Client: An arginine in one of the target's loops sits against a tyrosine and a glutamate of my antibody Fv. The target is a TonB C-terminal domain-containing protein from Comamonadaceae: MEVTQGQTQYIREPRVTYPAMSKRLGEAGVVIVAVYFNNAGIPKRAEIFKSSGYDRLDQAARDAALSSQVTPFRQPGANEATVYLLKAPFNFTLTQ

The starting Fv is: VH: EVQLVQSGAEVKKPGASVKVSCKASGYNVLNYNMHWVRQAPGQGLEWMGRIQFFYGNTNYAQKFQGRVTMTRDTSISTAYMELSRLRSDDTAVYYCARFNSGYWGQGTLVTVSS VL: QSVLTQPPSVSEAPRQRVTISCSGSSSNIGSDYVHWYQQLPGKAPKLLIYYNDERPAGVSDRFSGSKSGTSASLAISGLQSEDEADYYCAAVDNSLLAHVFGGGTKLTVL

This is the structural model for those sequences.
């Protein structure tokens, strides 16, 4: 089941770390991560939905997504096996 | 250093609207939500809603649904909160905030009087 | 009436210890993290404790938080006159899909 940010709240926001080597190499871009939450709002799997073009940034975004937690889901007919997909954006911008 | 700088105080008549701005600096706004909290004189804190900078998705407290609109302009790292059909009990200090890191704007006093 | 219940005021002597309670429900404190804010007169709130018991950088270890069941507590040891402030607990409520605050507790250091 796919959800948007507006249908849930972070109770632990992603901790985003810009990789030091990426800063040195001038790597920048946007990563969209497909994050799969269980019904308790705990992330169980994260996959790159849209790559930045840089593996190092993509991995940093995946790690950030897996550090998050959202409010538990209470959907009619859902059970403990129900999986919730959130497409989370991570922007890596070099400061001018 | 992270800063959230809000627009200045406003005086409004009942029935009018107010739009408060919050300009963020010192961090990448596209990775975080911006929250709005108000505090009536002598009263506690009341969460109004939040906006996700990247997609512009919003979540509003039920009490304000239909009267509040939160927007942002990513090009100038600025969030906005507009409250319509103002009443005297909307008199409050309005704050923007980035919650998990404890950054708050300085507050914007909105006074609604006839 | 606030979703989270705090005593309206507490007081204690300098150098002593005080606790401020915060009572909620299974839809907020019982399933989510509790955060605490200090608000000095005329100032914006300042984050004091987050994720139940963690202190942000720059917050004195005189401040501590705990959570049990649907209740949370902020403890302040070694009370100083500058600790006089309003204190708010906060959490996310899963039923409301909203952030909720306690009504606030005014601390007086006698």
């Amino acid at each position: 089941m796919e959800v948007t940010q507006g249908q849930t709240q972070y109770i632990r926001e992603p901790r985003v770390t810009y990789p030091a080597m990426s800063k040195r190499l001038g790597e920048a871009g946007v990563v969209i991560v497909a994050v799969y939450f269980n019904n308790a709002g705990i992330p169980k799997r994260a996959e790159i939905f849209k790559s930045s073009g840089y593996d190092r940034l993509d991995q940093a975004a995946r790690d950030a997504a897996l550090s998050s937690q959202v409010t538990p889901f209470r959907q009619p007919g859902a059970n403990e096996a129900t999986v919730y997909l959130l497409k989370a954006p991570f922007n890596f911008t070099l400061t001018q | 250093e992270v800063q959230l700088v809000q627009s200045g105080a406003e005086v409004k008549k009942p029935g009018a609207s107010v739009k408060v701005s919050c300009k963020a600096s010192g961090y990448n706004v596209l990775n975080y939500n911006m929250h709005w909290v108000r505090q009536a004189p002598g009263q506690g804190l009341e969460w109004m809603g939040r906006i996700q900078f990247f997609y512009g998705n919003t979540n509003y407290a039920q009490k304000f649904q239909g009267r509040v609109t939160m927007t942002r302009d990513t090009s100038i790292s600025t969030a906005y909160m507009e409250l319509s059909r103002l009443r005297s009990d909307d008199t409050a200090v309005y704050y923007c905030a980035r919650f998990n890191s404890g950054y708050w704007g300085q507050g914007t006093l909105v006074t609604v009087s006839s | 009436q606030s979703v989270l219940t705090q005593p309206p005021s507490v007081s204690e002597a300098p150098r002593q210890r005080v606790t401020i309670s915060c009572s909620g429900s299974s839809s907020n404190i019982g399933s989510d993290y509790v955060h605490w804010y200090q608000q000095l007169p005329g100032k914006a709130p300042k984050l004091l404790i987050y994720y139940n018991d963690e202190r942000p950088a720059g917050v004195s270890d005189r401040f501590s938080g705990s959570k049990s069941g649907t209740s949370a507590s902020l403890a302040i040891s070694g009370l100083q006159s500058e600790d006089e402030a309003d204190y708010y607990c906060a959490a996310v409520d899963n039923s409301l899909l909203a952030h909720v605050f306690g009504g606030g507790t005014k601390l007086t250091v006698l």

Consultant: That is target R12, numbering sequentially along each chain. All structures and binding effects here are computed, not measured. Each mutant is compared with the template, the best design so far.

Client: Consider heavy-chain N59->H + light-chain V92->S. N59 hydrogen-bonds to target Q9, and V92 touches Q9, I11 and T71. Does the pair raise, lower, or preserve binding?

Consultant: It lowers predicted binding sharply, leaving no reliable pose. Both substitutions may disturb the fit around Q9, but their effects cannot be separated.

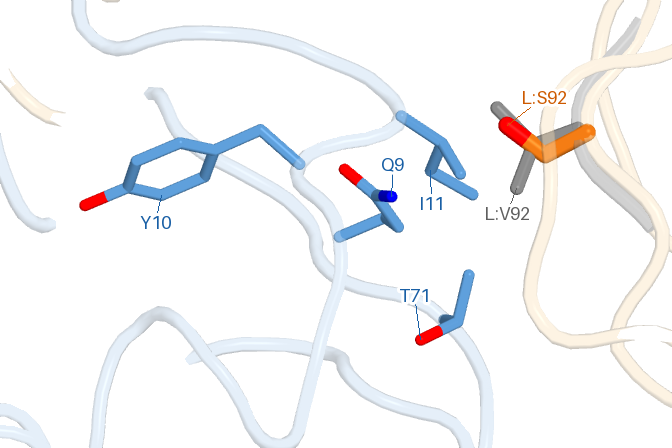
Light-chain V92->S, overlaid on the template's pose near target Q9, I11 and T71, with the old side chain gray, the new orange and target residues blue. In every panel, a dashed line is a polar contact in that particular model; only those that persist from model to model count as bonds in the text.

Client: Is light-chain S27->M + E54->D deleterious? S27 has no lasting target contact, while E54 forms a salt bridge with target R12.

Consultant: Yes, it is predicted to be deleterious, and the binding mode becomes uncertain. The shorter aspartate may struggle to reach R12, though the methionine could also contribute.

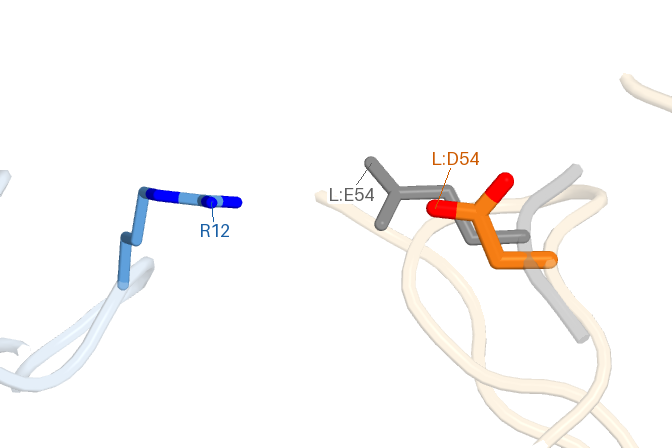
Light-chain E54->D beside target R12.

Client: Heavy-chain N31 hydrogen-bonds to the backbone of target N91, and F54 rests against V30 and P89. Would N31->Y + F54->W be a step backward?

Consultant: Yes, predicted binding worsens greatly, with no trustworthy pose. Larger rings may crowd these target strands, and tyrosine lacks asparagine's amide.

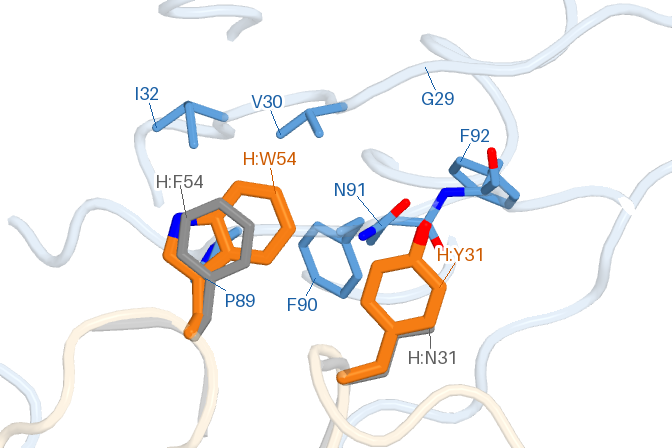
Heavy-chain N31->Y + F54->W, overlaid on the template's pose near target V30, P89 and N91.

Client: Light-chain Y51 lies against target R12. Classify the effect of Y51->K on affinity: enhancing, neutral, or detrimental?

Consultant: Strongly detrimental in the prediction, and the complex is poorly defined. An aromatic ring suits arginine's flat, charged end, whereas lysine probably repels it.

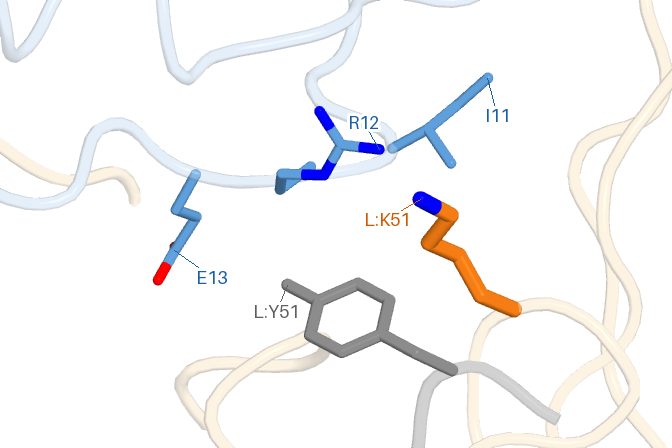
Light-chain Y51->K near target I11, R12 and E13.

Client: Consider heavy-chain Q52->E, where the glutamine touches target Q5. Does it raise, lower, or preserve binding?

Consultant: It raises predicted binding and becomes the template. E52 keeps the contact and adds a hydrogen bond to Q5, as does heavy-chain N33. A carboxylate of nearly the same shape is plausibly a better acceptor for Q5's amide.

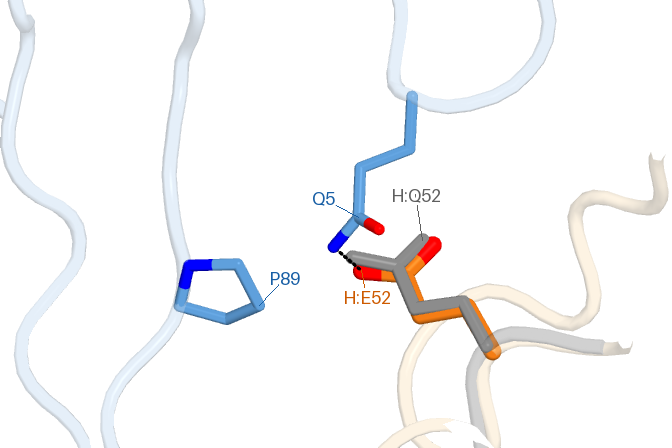
Heavy-chain Q52->E near target Q5 and P89.

Client: Is heavy-chain L30->Q + N31->H deleterious? Both originals contact target N91, and N31 bonds to its backbone.

Consultant: Yes, severely so by prediction, and no dependable pose emerges. Losing either the nonpolar leucine or the compact amide could loosen the hold on that strand.

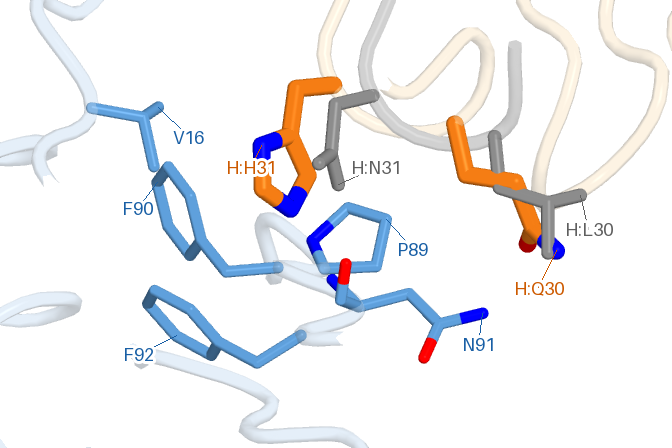
Heavy-chain L30->Q + N31->H near target V16, P89 and N91.

Client: Heavy-chain N100, in CDR-H3, has no consistent target contact. Would N100->K be a step backward?

Consultant: Yes, on this template predicted binding worsens greatly and the pose is unresolved. The contacts do not explain why.

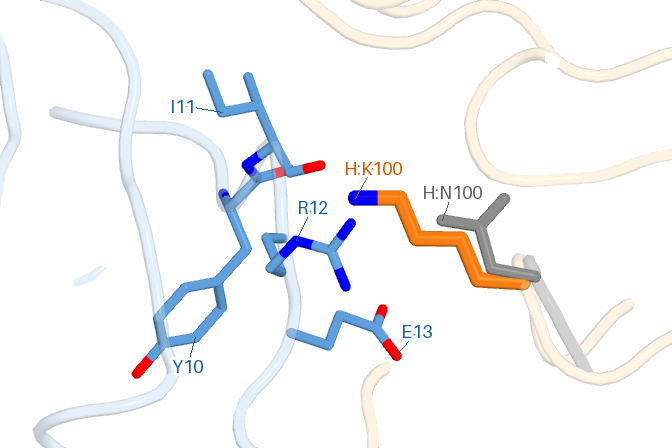
Heavy-chain N100->K, overlaid on the template's pose near target Y10, I11, R12 and E13.

Client: Heavy-chain L30 touches target N91, while N57 only grazes T4, Q5 and G6. How would you classify L30->I + N57->E?

Consultant: Strongly enhancing for predicted affinity, so both enter the template. I30 touches P89 as well as N91. E57 settles against T4 and Q5, hydrogen-bonding to T4 and the backbone of Q5 and G6. Heavy-chain F54 shifts from target V30 to I32, while E52 and N33 lose their bonds to Q5.

Glutamate's reach probably lets it accept bonds near the start of the target's helix, and branched isoleucine may fit the proline better. Neither can take sole credit.

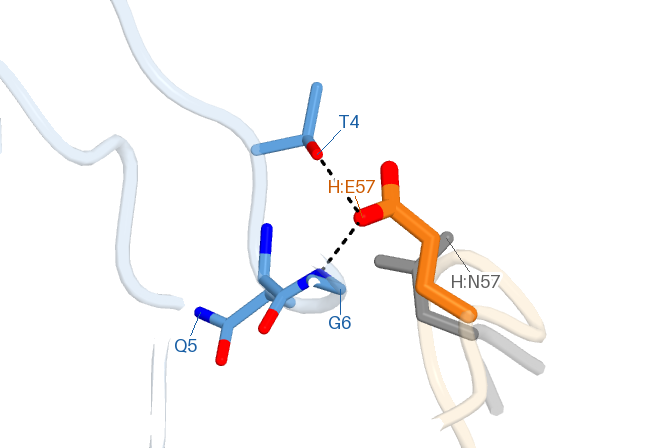
Heavy-chain N57->E beside target T4, Q5 and G6.

Client: Consider light-chain D32->T + N94->T. D32 touches target I11, and N94 touches P72. Does binding rise, fall, or hold?

Consultant: It is predicted to rise, and both are carried forward. The threonines keep the same partners, so the contacts alone give no explanation. Their methyl groups may suit nonpolar isoleucine and proline better.

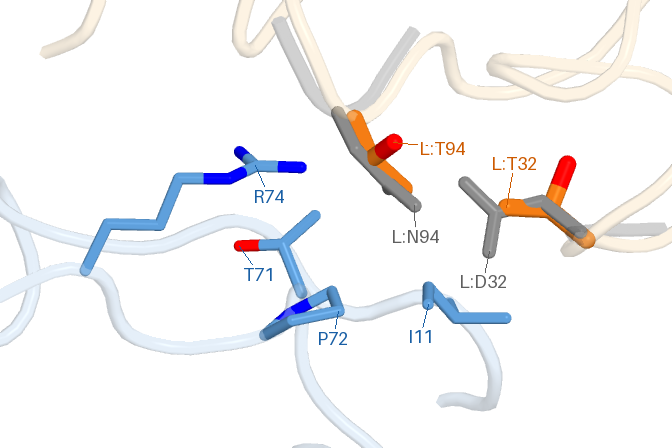
Light-chain D32->T + N94->T near target I11, T71, P72 and R74.

Client: Heavy-chain N100 now brushes target E13, and S101 stays clear of the target. Is N100->K + S101->G deleterious?

Consultant: No, it is predicted to be neutral, so the template stays. K100 rests against E13, and G101 makes no stable contact. Heavy-chain Y27 gains a backbone hydrogen bond to target Q96 and W47 meets Q9, without evident benefit.

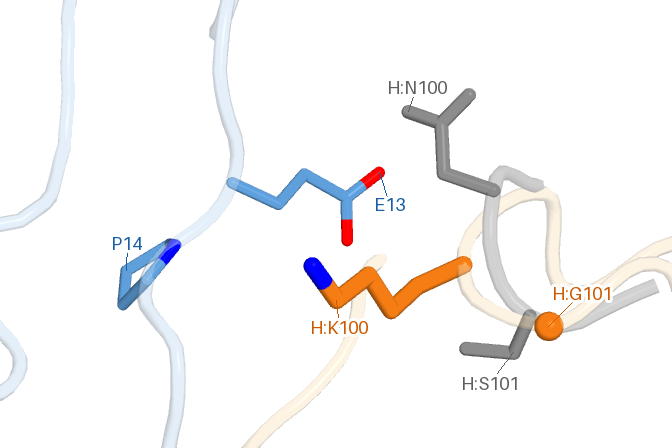
Heavy-chain N100->K + S101->G near target E13 and P14.

Client: Would heavy-chain N100->K + light-chain D53->N be a step backward? N100 skims target E13, and D53 has no regular partner on the target.

Consultant: No, in the prediction it is more like standing still. K100 again meets E13, though without a salt bridge. N53 remains off the interface, where its lost charge probably matters little.

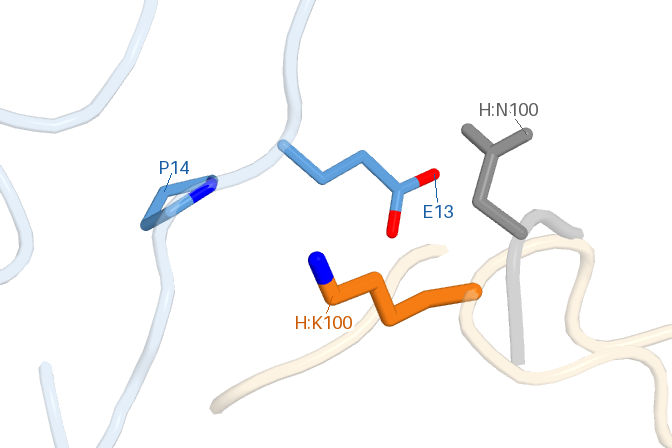
Heavy-chain N100->K beside target E13 and P14.

Client: Heavy-chain Y32 lightly touches target E13 and V16. Light-chain Y51 lies against R12 and hydrogen-bonds to E13's backbone. Classify heavy-chain Y32->F + light-chain Y51->R.

Consultant: Strongly detrimental to predicted affinity. F32 only grazes E13. R51 still touches R12 but loses the backbone bond. Light-chain Y33 gains a bond to R12, while heavy-chain E57 loses those to T4 and Q5. As with lysine, positive charge beside R12 is a likely cause, though F32 may share the blame.

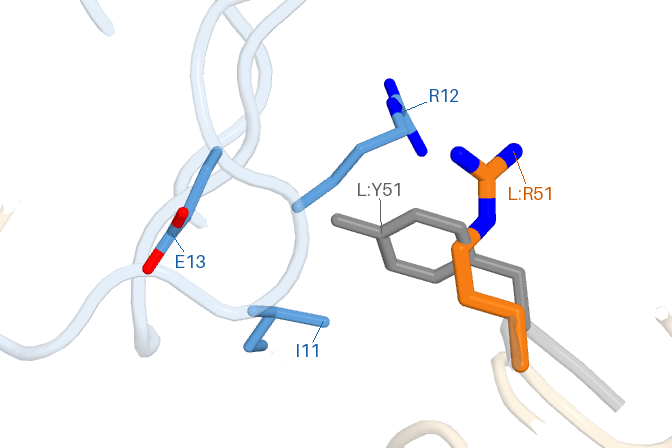
Light-chain Y51->R near target I11, R12 and E13.

Client: Consider heavy-chain N100->K alone on the present template, where N100 just reaches target E13. Does it raise, lower, or preserve binding?

Consultant: It preserves predicted binding and is not adopted. K100 contacts E13, heavy-chain N31 shifts from target V16 toward N91, and E57 loses its bond to Q5's backbone. The same substitution was very damaging earlier, so the improved interface may tolerate it better.

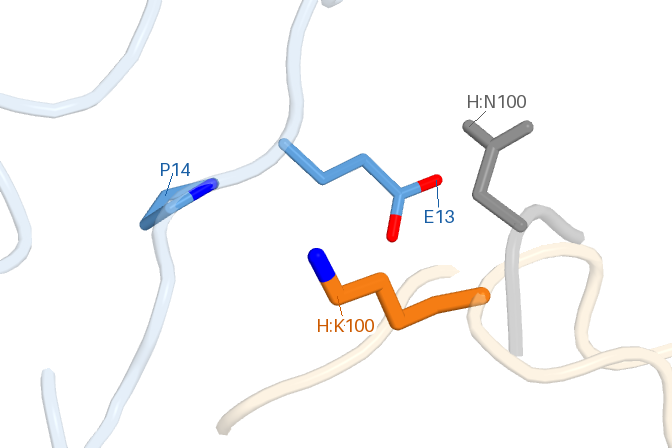
Heavy-chain N100->K near target E13 and P14.

Client: Is light-chain Y33->V deleterious? The tyrosine touches target I11 and R12 and hydrogen-bonds to Q69.

Consultant: No, it is modelled as neutral, and the template is unchanged. V33 keeps only the I11 contact, suggesting that nonpolar cover for I11 is enough here.

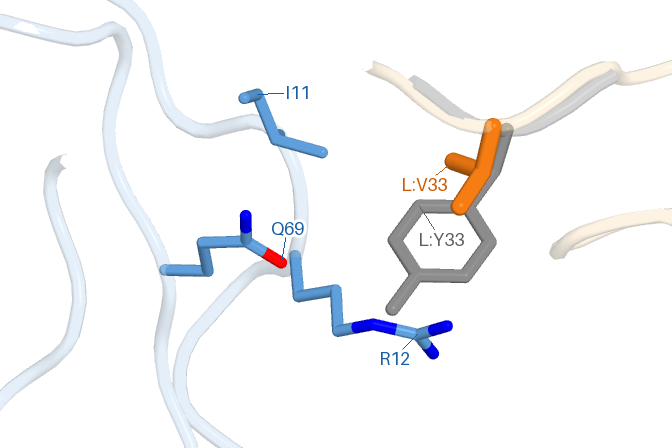
Light-chain Y33->V near target I11, R12 and Q69.

Client: Light-chain L97 lies along target T8 and Q9, and its backbone hydrogen-bonds to Q9. Would L97->F be a step backward?

Consultant: No, predicted binding stays about level, so leucine remains. F97 keeps those contacts and adds Q7. Light-chain T94 reaches target T71, but heavy-chain N59 stops resting against Q9, so gains and losses may cancel.

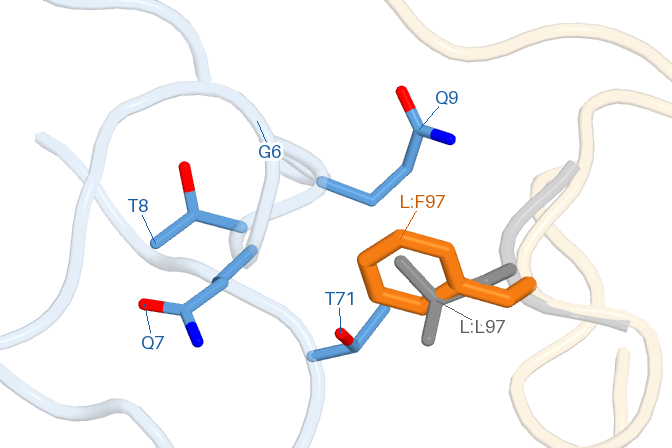
Light-chain L97->F near target Q7, T8, Q9 and T71.

Client: Heavy-chain N33 hardly reaches target Y10, and S101 has no persistent contact. Is N33->D + S101->G enhancing, neutral, or detrimental?

Consultant: Neutral for predicted affinity. Neither new residue engages the target more closely. Heavy-chain N100 gains a hydrogen bond to target E13, perhaps offset by E57 losing its bonds to T4 and Q5.

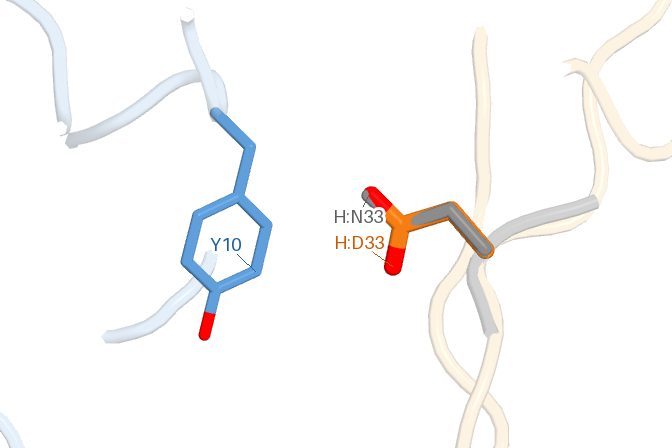
Heavy-chain N33->D beside target Y10.

Client: Which design is best overall?

Consultant: The one with heavy-chain L30->I + Q52->E + N57->E and light-chain D32->T + N94->T. It is predicted to bind far better than the start, with a confidently modelled interface: VH: EVQLVQSGAEVKKPGASVKVSCKASGYNVINYNMHWVRQAPGQGLEWMGRIEFFYGETNYAQKFQGRVTMTRDTSISTAYMELSRLRSDDTAVYYCARFNSGYWGQGTLVTVSS VL: QSVLTQPPSVSEAPRQRVTISCSGSSSNIGSTYVHWYQQLPGKAPKLLIYYNDERPAGVSDRFSGSKSGTSASLAISGLQSEDEADYYCAAVDTSLLAHVFGGGTKLTVL

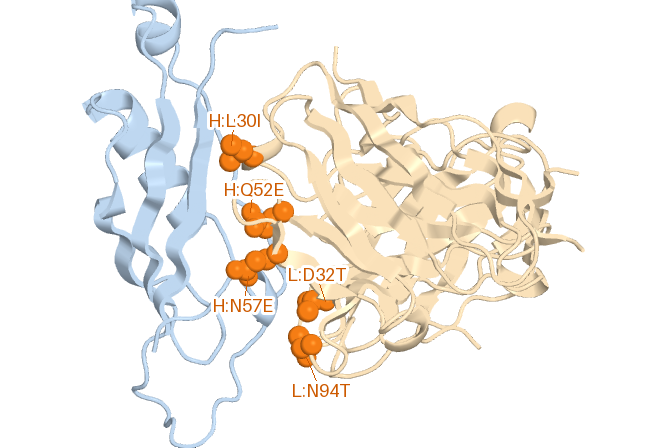
The final complex, with the target pale blue, the binder pale orange and side chains that differ from the start as orange spheres.

Client: What does this target want from a binder?

Consultant: The predictions favor polar partners along target T4 to Q9: glutamates at heavy-chain 52 and 57, with R50 and N59 supplying further hydrogen bonds. On the strands, they favor heavy-chain I30 and F54 against target P89, and the small amides of N28 and N31 at N91's backbone. On the light chain, they favor threonines against target I11 and P72, and Y51 beside R12. Light-chain 33 tolerates valine, and 97 phenylalanine.

Avoid positive charge at light-chain 51. Be wary of larger rings at heavy-chain 31 and 54, and of heavy-chain Q30 or H59 and light-chain D54 or S92, although each was tried only in a pair. Lysine at heavy-chain 100 offers no predicted gain and can be costly, depending on the template.